Shaping a nanobody against a DUF952 protein

The target was a DUF952 domain-containing protein from Nitriliruptor, possibly a single domain of it: MLVEQPVTPILHIAVATEWEAAGSSYAPPAFTEDGFVHCSAPHQIATVADARFAGREDLVVLTIDSTRLTAPVVWEDLADEGQQFPHVYGPIDRTAVLEARPYRPGPDGRFPRPL

The binder began as this nanobody: QVQLQESGGGLVMTGGSLRLSCAVSGRTSSGYTLAWFRQAPGKEREFVSGMRWKNGRTYSADSVKDRFTISRDKTKNTVYLQMNSLKPEDTAVYYCAAFEWKKDEETKDWVPYYYWGQGTQVTVSS

A model of the two together, with the target as the first chain:
Amino acid sequence: MLVEQPVTPILHIAVATEWEAAGSSYAPPAFTEDGFVHCSAPHQIATVADARFAGREDLVVLTIDSTRLTAPVVWEDLADEGQQFPHVYGPIDRTAVLEARPYRPGPDGRFPRPL
Amino acid sequence: QVQLQESGGGLVMTGGSLRLSCAVSGRTSSGYTLAWFRQAPGKEREFVSGMRWKNGRTYSADSVKDRFTISRDKTKNTVYLQMNSLKPEDTAVYYCAAFEWKKDEETKDWVPYYYWGQGTQVTVSS
Repeated sequence: MLVEQPVTPILHIAVATEWEAAGSSYAPPAFTEDGFVHCSAPHQIATVADARFAGREDLVVLTIDSTRLTAPVVWEDLADEGQQFPHVYGPIDRTAVLEARPYRPGPDGRFPRPL
Repeated sequence: QVQLQESGGGLVMTGGSLRLSCAVSGRTSSGYTLAWFRQAPGKEREFVSGMRWKNGRTYSADSVKDRFTISRDKTKNTVYLQMNSLKPEDTAVYYCAAFEWKKDEETKDWVPYYYWGQGTQVTVSS
């Protein structure tokens, strides 16, 4: 039996209305094609937000306790960028989401680090 | 509908290697993931390694990703798990599974649908 250890939460940027419309589990539209949900470590997420969601003000950041996920979390570098990102190979149970906070650019147009 | 038959289990020394096979028969859809799970005595069944059938993309649990590799032979409808650098902690019954996630349009819940094989024992001795 593995000894439980504290882990740093992983983060996911979702469109607020899609998160609000989800049932007991959530996955973004790309999940059906990708087969996994894209997530980030806290130090990665602001760069991801600036690169992929520039100017968007309709987002939430989901703080996820990976120990509560039923789907495997795999750290991998699929884009061969030199760093690994956490990918969740299944939908995100709402019970694994510790909080969902509005996430929008700051006054300089850049996304702040939420943790 | 889908039938899965595992083989290749057995007794192996620590540090050794073993290759498990899973013969797949019956109807499959493009949305299936073929995967290996394992269950050690007194523990819950846990994910080991999986492959999306549509595009062959693979993924493995962190505990095994440096040592285990999932692969397939489409002409034989067979999925393999190559297990290297085996440890006593790898001792378990290994199950082949096919599953896919479907979204229920009324509840908006994602529901997994599984088909399981009967399992094959792997014992890693010191």

Nothing was measured in the laboratory; all structures and binding effects were computed. Numbering runs sequentially along each chain and follows no antibody scheme.

At the modelled site, the binder's third hypervariable loop, CDR3, laid Trp101 and Trp110 against a hydrophobic patch around target Phe31 and Pro91. Binder residues 108 to 110 hydrogen-bonded along the target loop from Gly23 to Ser25. In CDR2, Arg52 rested on target Gly35, Lys54 formed a salt bridge with target Glu33, and Tyr59 lay against target Pro72, Val74 and Tyr89. Each step made two substitutions in the best design so far.

In step 1, phenylalanine in place of Thr58 and valine in place of Trp101 were predicted to be very unfavorable for binding. Thr58, in CDR2, had made no lasting contact, whereas Trp101 had covered target Phe31, Gly90 and Pro91. The variant could not be placed reliably on the target, plausibly because valine was too small to fill in for an indole ring.

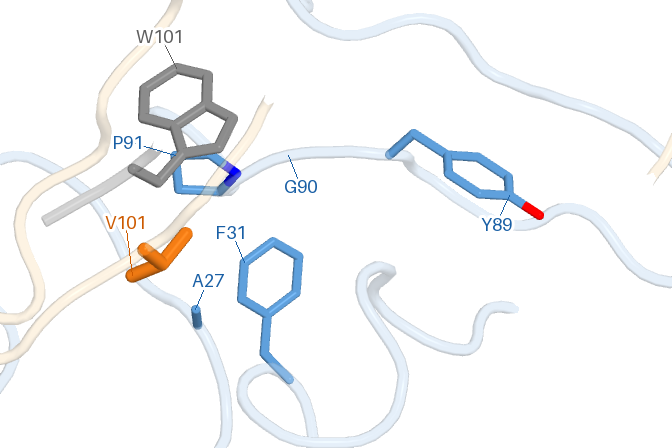
Valine (orange) in place of binder Trp101 (gray), with target residues including Phe31, Gly90 and Pro91 in blue. The close-ups each come from a single predicted structure, whose polar contacts are dashed; some don't hold up in repeat predictions, and the text doesn't count them.

Introduced into the binder in step 2, tyrosine in place of Trp101 and phenylalanine in place of Trp110 gave a lower computed affinity. Both positions stayed aromatic, yet no dependable complex emerged. Two smaller rings may have covered target Phe31 and Pro91 less completely, though neither substitution could be blamed alone.

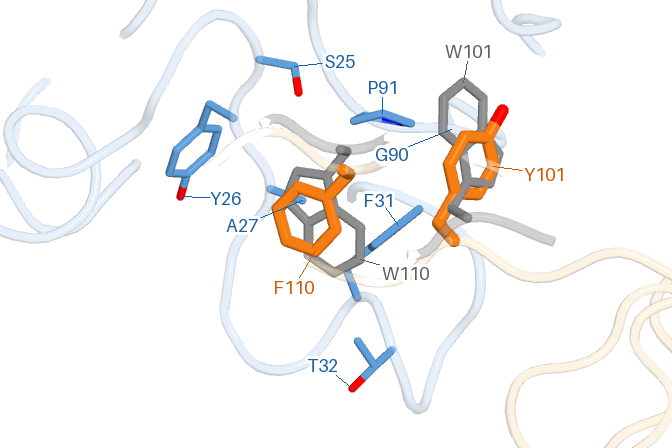
Tyrosine and phenylalanine in place of binder Trp101 and Trp110, near target Ala27, Phe31 and Pro91.

Step 3 put glutamine in place of Lys108 and leucine in place of Asp109, and the modelled complex was likely far looser than the starting one. Its geometry was uncertain. Lys108 had bonded to target Gly23 through its backbone, which glutamine could also do. Asp109 had hydrogen-bonded to target Ser24, so leucine, with its nonpolar side chain, was the stronger suspect.

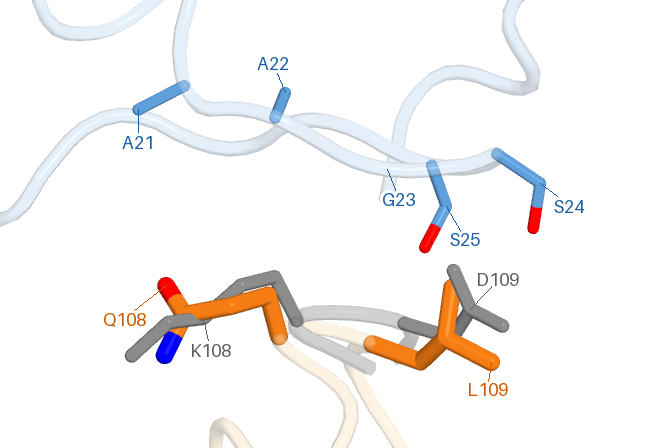
Glutamine and leucine in place of binder Lys108 and Asp109, along target Ala21 to Ser25.

With arginine in place of Lys54 and tyrosine in place of Asp109 in step 4, the binder's hold was expected to loosen greatly. No trustworthy arrangement was found. Arginine kept the positive charge that had paired with target Glu33, while tyrosine brought a bulky ring to the position beside target Ser24, perhaps the more disruptive change.

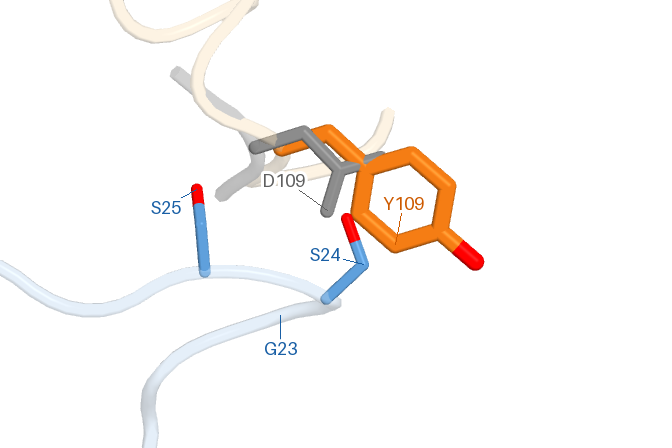
Tyrosine in place of binder Asp109, beside target Gly23, Ser24 and Ser25.

Step 5, leucine in place of Tyr59 with tyrosine in place of Trp110, was worth a look because it left predicted binding about the same. Leucine gave up the contacts with target Pro72, Val74 and Tyr89. Tyr110 still lay on target Ala27, Phe31, Thr32 and Pro91, but CDR3 lost its hydrogen bonds to target Ser25 and Gly23. New contacts may have compensated: binder Gly31 bonded to the backbone of target Glu33, binder Lys54 paired with target Asp34, and binder Asn55 touched target Leu78. The starting design was retained.

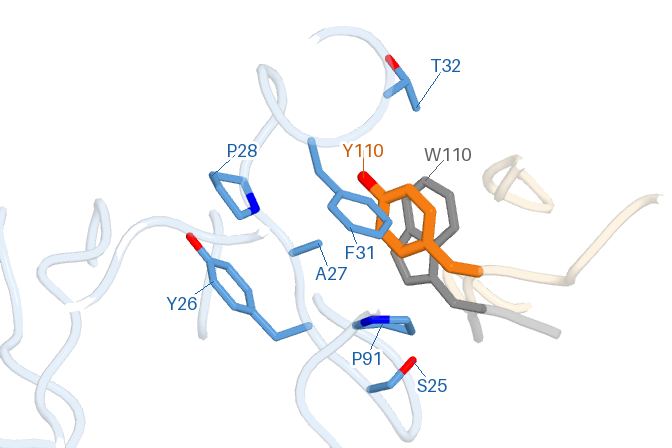
Tyrosine in place of binder Trp110, with target Ala27, Phe31, Thr32 and Pro91.

Step 6 put isoleucine in place of both Arg57 and Trp110, and of the two designs, the starting one was by far the better predicted binder. Arg57, in CDR2, had only grazed target Leu78 and Tyr89, while Trp110 had spanned the hydrophobic patch. The variant had no convincing placement. Set beside step 5, this suggested that position 110 needed a flat ring as well as hydrophobicity.

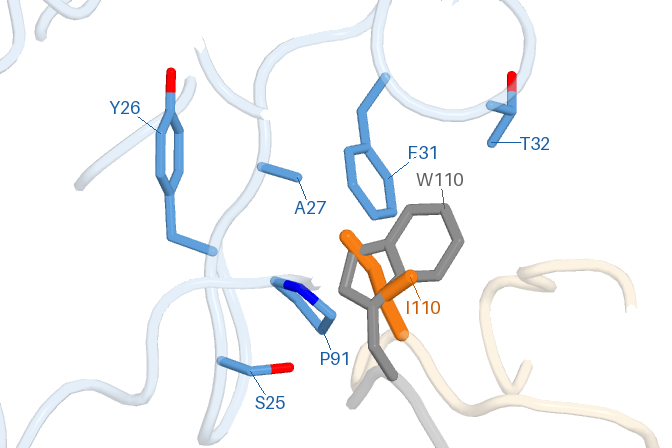
Isoleucine in place of binder Trp110, with target Ser25, Ala27, Phe31 and Pro91.

In step 7, leucine in place of both Tyr59 and Trp101 was computed to be strongly unfavorable for binding. The new contacts could not be established. Leu59 had been tolerated in step 5, although with a different partner, so suspicion fell on removing the indole from target Phe31, Gly90 and Pro91.

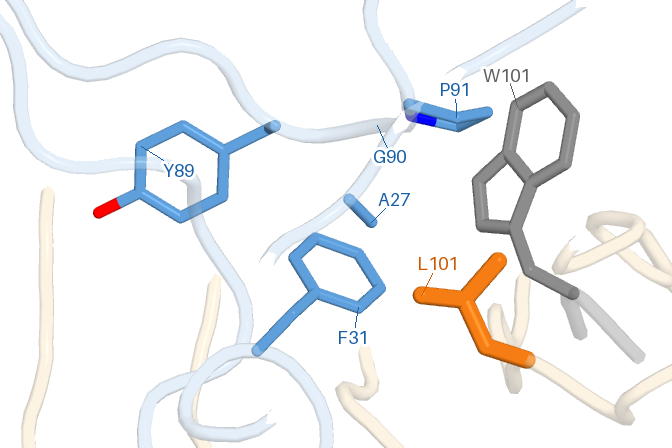
Leucine in place of binder Trp101, facing target Phe31, Gly90 and Pro91.

Introduced in step 8, arginine in place of Glu100 and glutamine in place of Lys108 gave an improved predicted affinity. Gln108 kept the backbone hydrogen bond to target Gly23 and added packing against target Ala22, where an uncharged side chain may have sat more comfortably. Position 100, also in CDR3, had no persistent contact before or after, so contacts did not explain any effect of its charge reversal. Both substitutions were carried forward in the new best design so far.

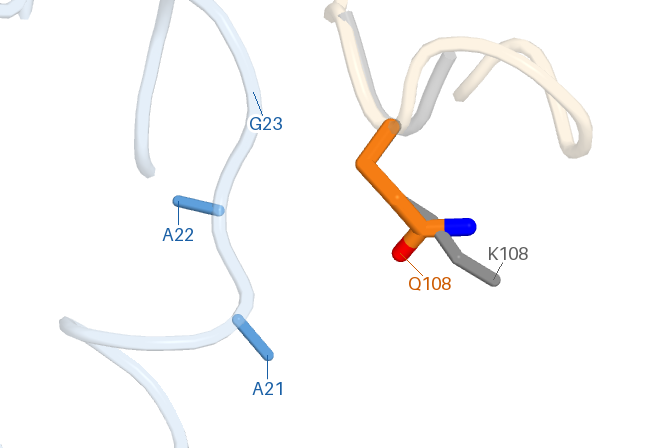
Glutamine in place of binder Lys108, beside target Ala21, Ala22 and Gly23.

Step 9 put histidine in place of Lys54 and leucine in place of Arg57, and the modelled complex was likely looser than with the step 8 design. The binder shifted on the target. His54 met target Phe36, Leu78 and Tyr89, hydrogen-bonding to the last, but the salt bridge to target Glu33 was gone. Arg57 had rested on target Leu78, whereas Leu57 only brushed target Val74 and Glu76. Binder Phe47 also left target Pro72. The new contacts apparently did not repay these losses.

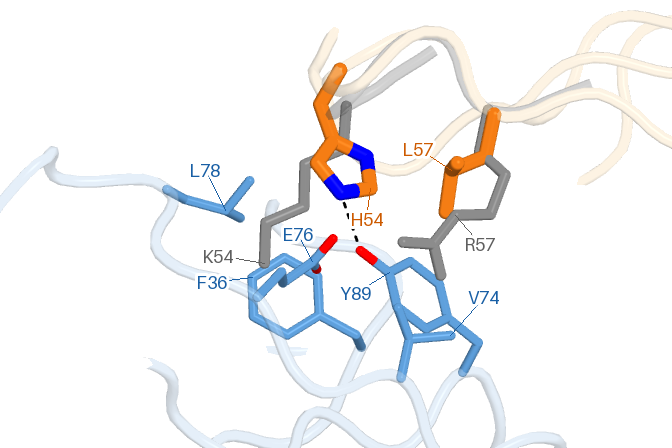
Histidine and leucine in place of binder Lys54 and Arg57, near target Phe36, Leu78 and Tyr89, with the old binder overlaid on the new pose.

With lysine in place of Arg57 and valine in place of Trp101 in step 10, the binder's grip was predicted to weaken sharply. Lysine preserved the charge next to target Leu78, but valine removed the broad surface facing target Phe31 and Pro91. As in step 1, the binding geometry was unresolved, which pointed to the shared valine.

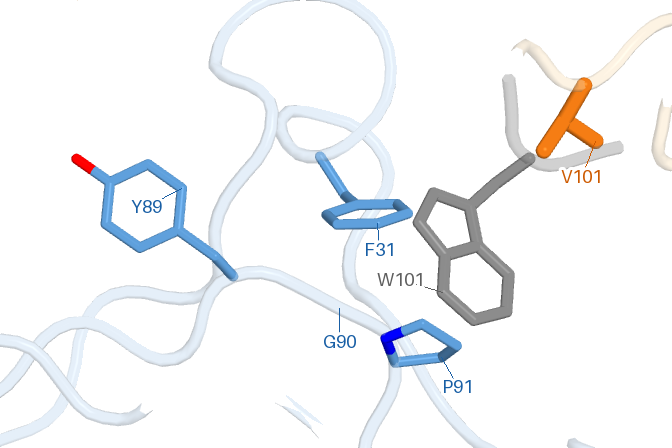
Valine in place of binder Trp101, overlaid on the earlier design's pose, near target Phe31, Gly90 and Pro91.

Step 11, asparagine in place of Lys54 with leucine in place of Trp101, deserved attention because it severely impaired computed binding. No reliable complex was available to inspect. Neutral asparagine could not form the salt bridge to target Glu33, and leucine offered the hydrophobic patch less surface, so both may have contributed.

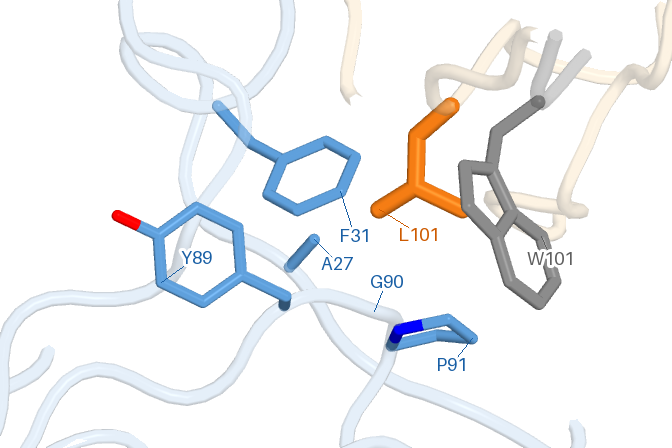
Leucine in place of binder Trp101, near target Ala27, Phe31 and Pro91.

Step 12 put glutamate in place of Arg57 and leucine in place of Trp101, and between this variant and the best design so far, predictions heavily favored the latter. The variant's position on the target was unclear. Reversing the charge beside target Leu78 may have mattered, but losing Trp101 had already accompanied setbacks with several different partners.

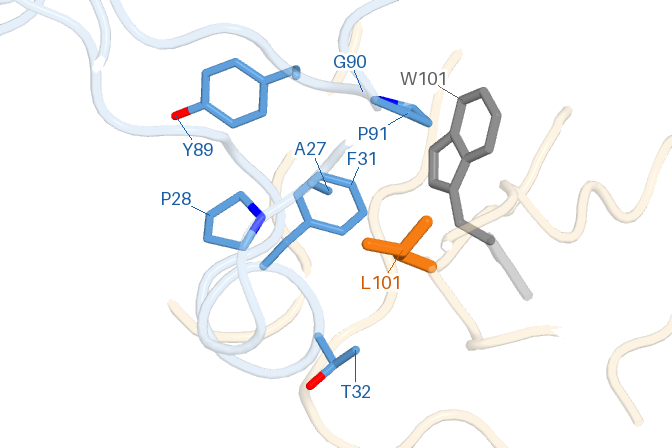
Leucine in place of binder Trp101, with target Phe31, Thr32, Tyr89 and Pro91.

Introduced in step 13, lysine in place of Gly31 and serine in place of Asp109 gave a higher computed affinity. Ser109 packed less against target Ser24 than aspartate had, but kept the hydrogen bonds to that residue, including its backbone. A small, neutral hydroxyl thus seemed sufficient. Position 31, in CDR1, made no stable contact in either form, so its share of the gain was unknown. The variant, with both substitutions, became the best design so far.

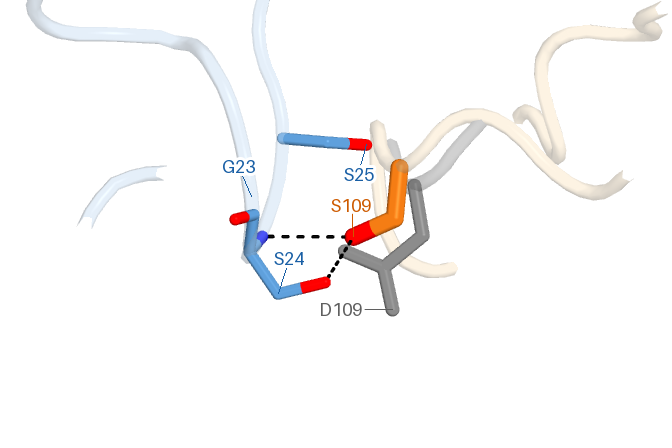
Serine in place of binder Asp109, beside target Gly23, Ser24 and Ser25.

Step 14 put serine in place of Arg57 and arginine in place of Tyr59, and the modelled complex was likely much looser than with the step 13 design. Position 57 traded packing on target Leu78 for hydrogen bonds to target Glu76 and Tyr89. Arg59 touched target Pro72 but abandoned target Val74 and Tyr89. Binder Lys31 took over the salt bridge to target Glu33 from Lys54, and binder Phe47 lost its contact. The added polar bonds seemed a poor exchange for nonpolar packing.

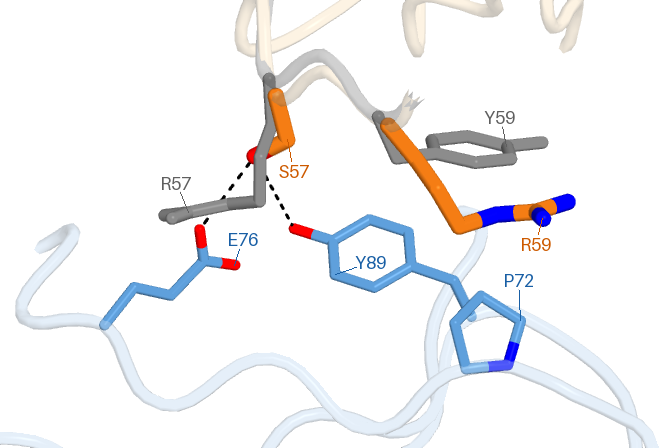
Serine and arginine in place of binder Arg57 and Tyr59, near target Pro72, Glu76 and Tyr89, with the old binder overlaid on the new pose.

With phenylalanine in place of Tyr59 and histidine in place of Thr107 in step 15, the binder's hold was expected to loosen. Phe59 still lay on target Val74 and Tyr89 and also reached target Pro72, while position 107, in CDR3, only skimmed target Gly23 either way. The contacts did not explain the decline.

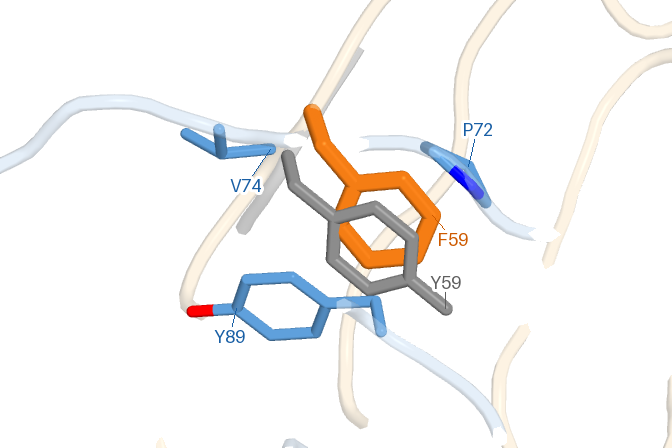
Phenylalanine in place of binder Tyr59, with target Pro72, Val74 and Tyr89.

In step 16, arginine in place of Tyr59 and lysine in place of Ser109 were predicted to be highly unfavorable for binding. No credible placement resulted. Arginine replaced the ring facing target Val74 and Tyr89 with a charge, and lysine was probably too long to reproduce serine's bonds to target Ser24. Either could have been responsible.

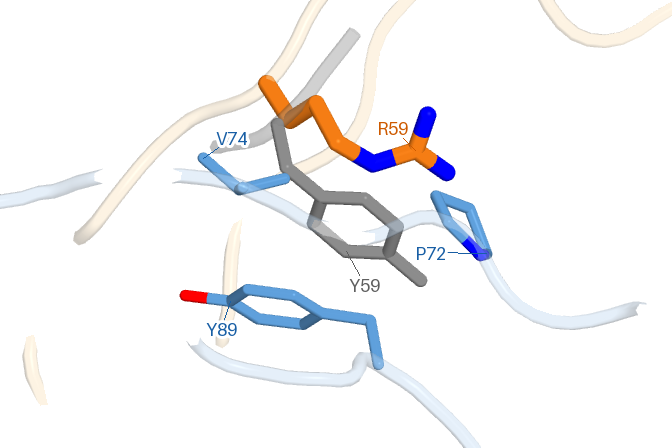
Arginine in place of binder Tyr59, with target Pro72, Val74 and Tyr89.

The best design overall came from step 13 and carried Lys31, Arg100, Gln108 and Ser109. It was predicted to bind far better than the start, with moderate confidence in its modelled interface.

Its sequence was: QVQLQESGGGLVMTGGSLRLSCAVSGRTSSKYTLAWFRQAPGKEREFVSGMRWKNGRTYSADSVKDRFTISRDKTKNTVYLQMNSLKPEDTAVYYCAAFRWKKDEETQSWVPYYYWGQGTQVTVSS

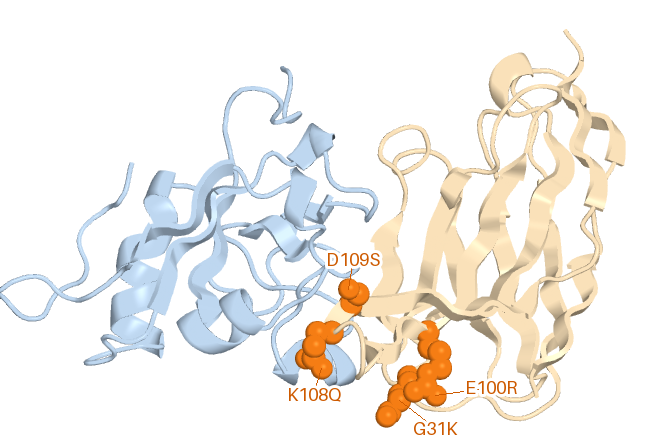
The final complex, with the target pale blue, the binder pale orange and side chains that differ from the start as orange spheres.

For this target, the predictions favored broad aromatic side chains at binder positions 101 and 110, covering target Phe31 and Pro91. Every variant lacking Trp101 fared worse, while tyrosine at 110 was tolerated in one pairing. Along the target loop from Ala22 to Ser25, they favored glutamine at binder position 108 and a small hydrogen-bonding residue at 109. Gln108 and Ser109 were adopted together with Arg100 and Lys31, respectively, so none earned individual credit.

In CDR2, the predictions favored keeping Lys54 opposite target Glu33, Arg57 on target Leu78, and Tyr59 on target Val74 and Tyr89. The choices to avoid, all inferred from paired substitutions, were aliphatic residues at binder positions 101 or 110, bulky or long side chains at 109, and arginine at 59.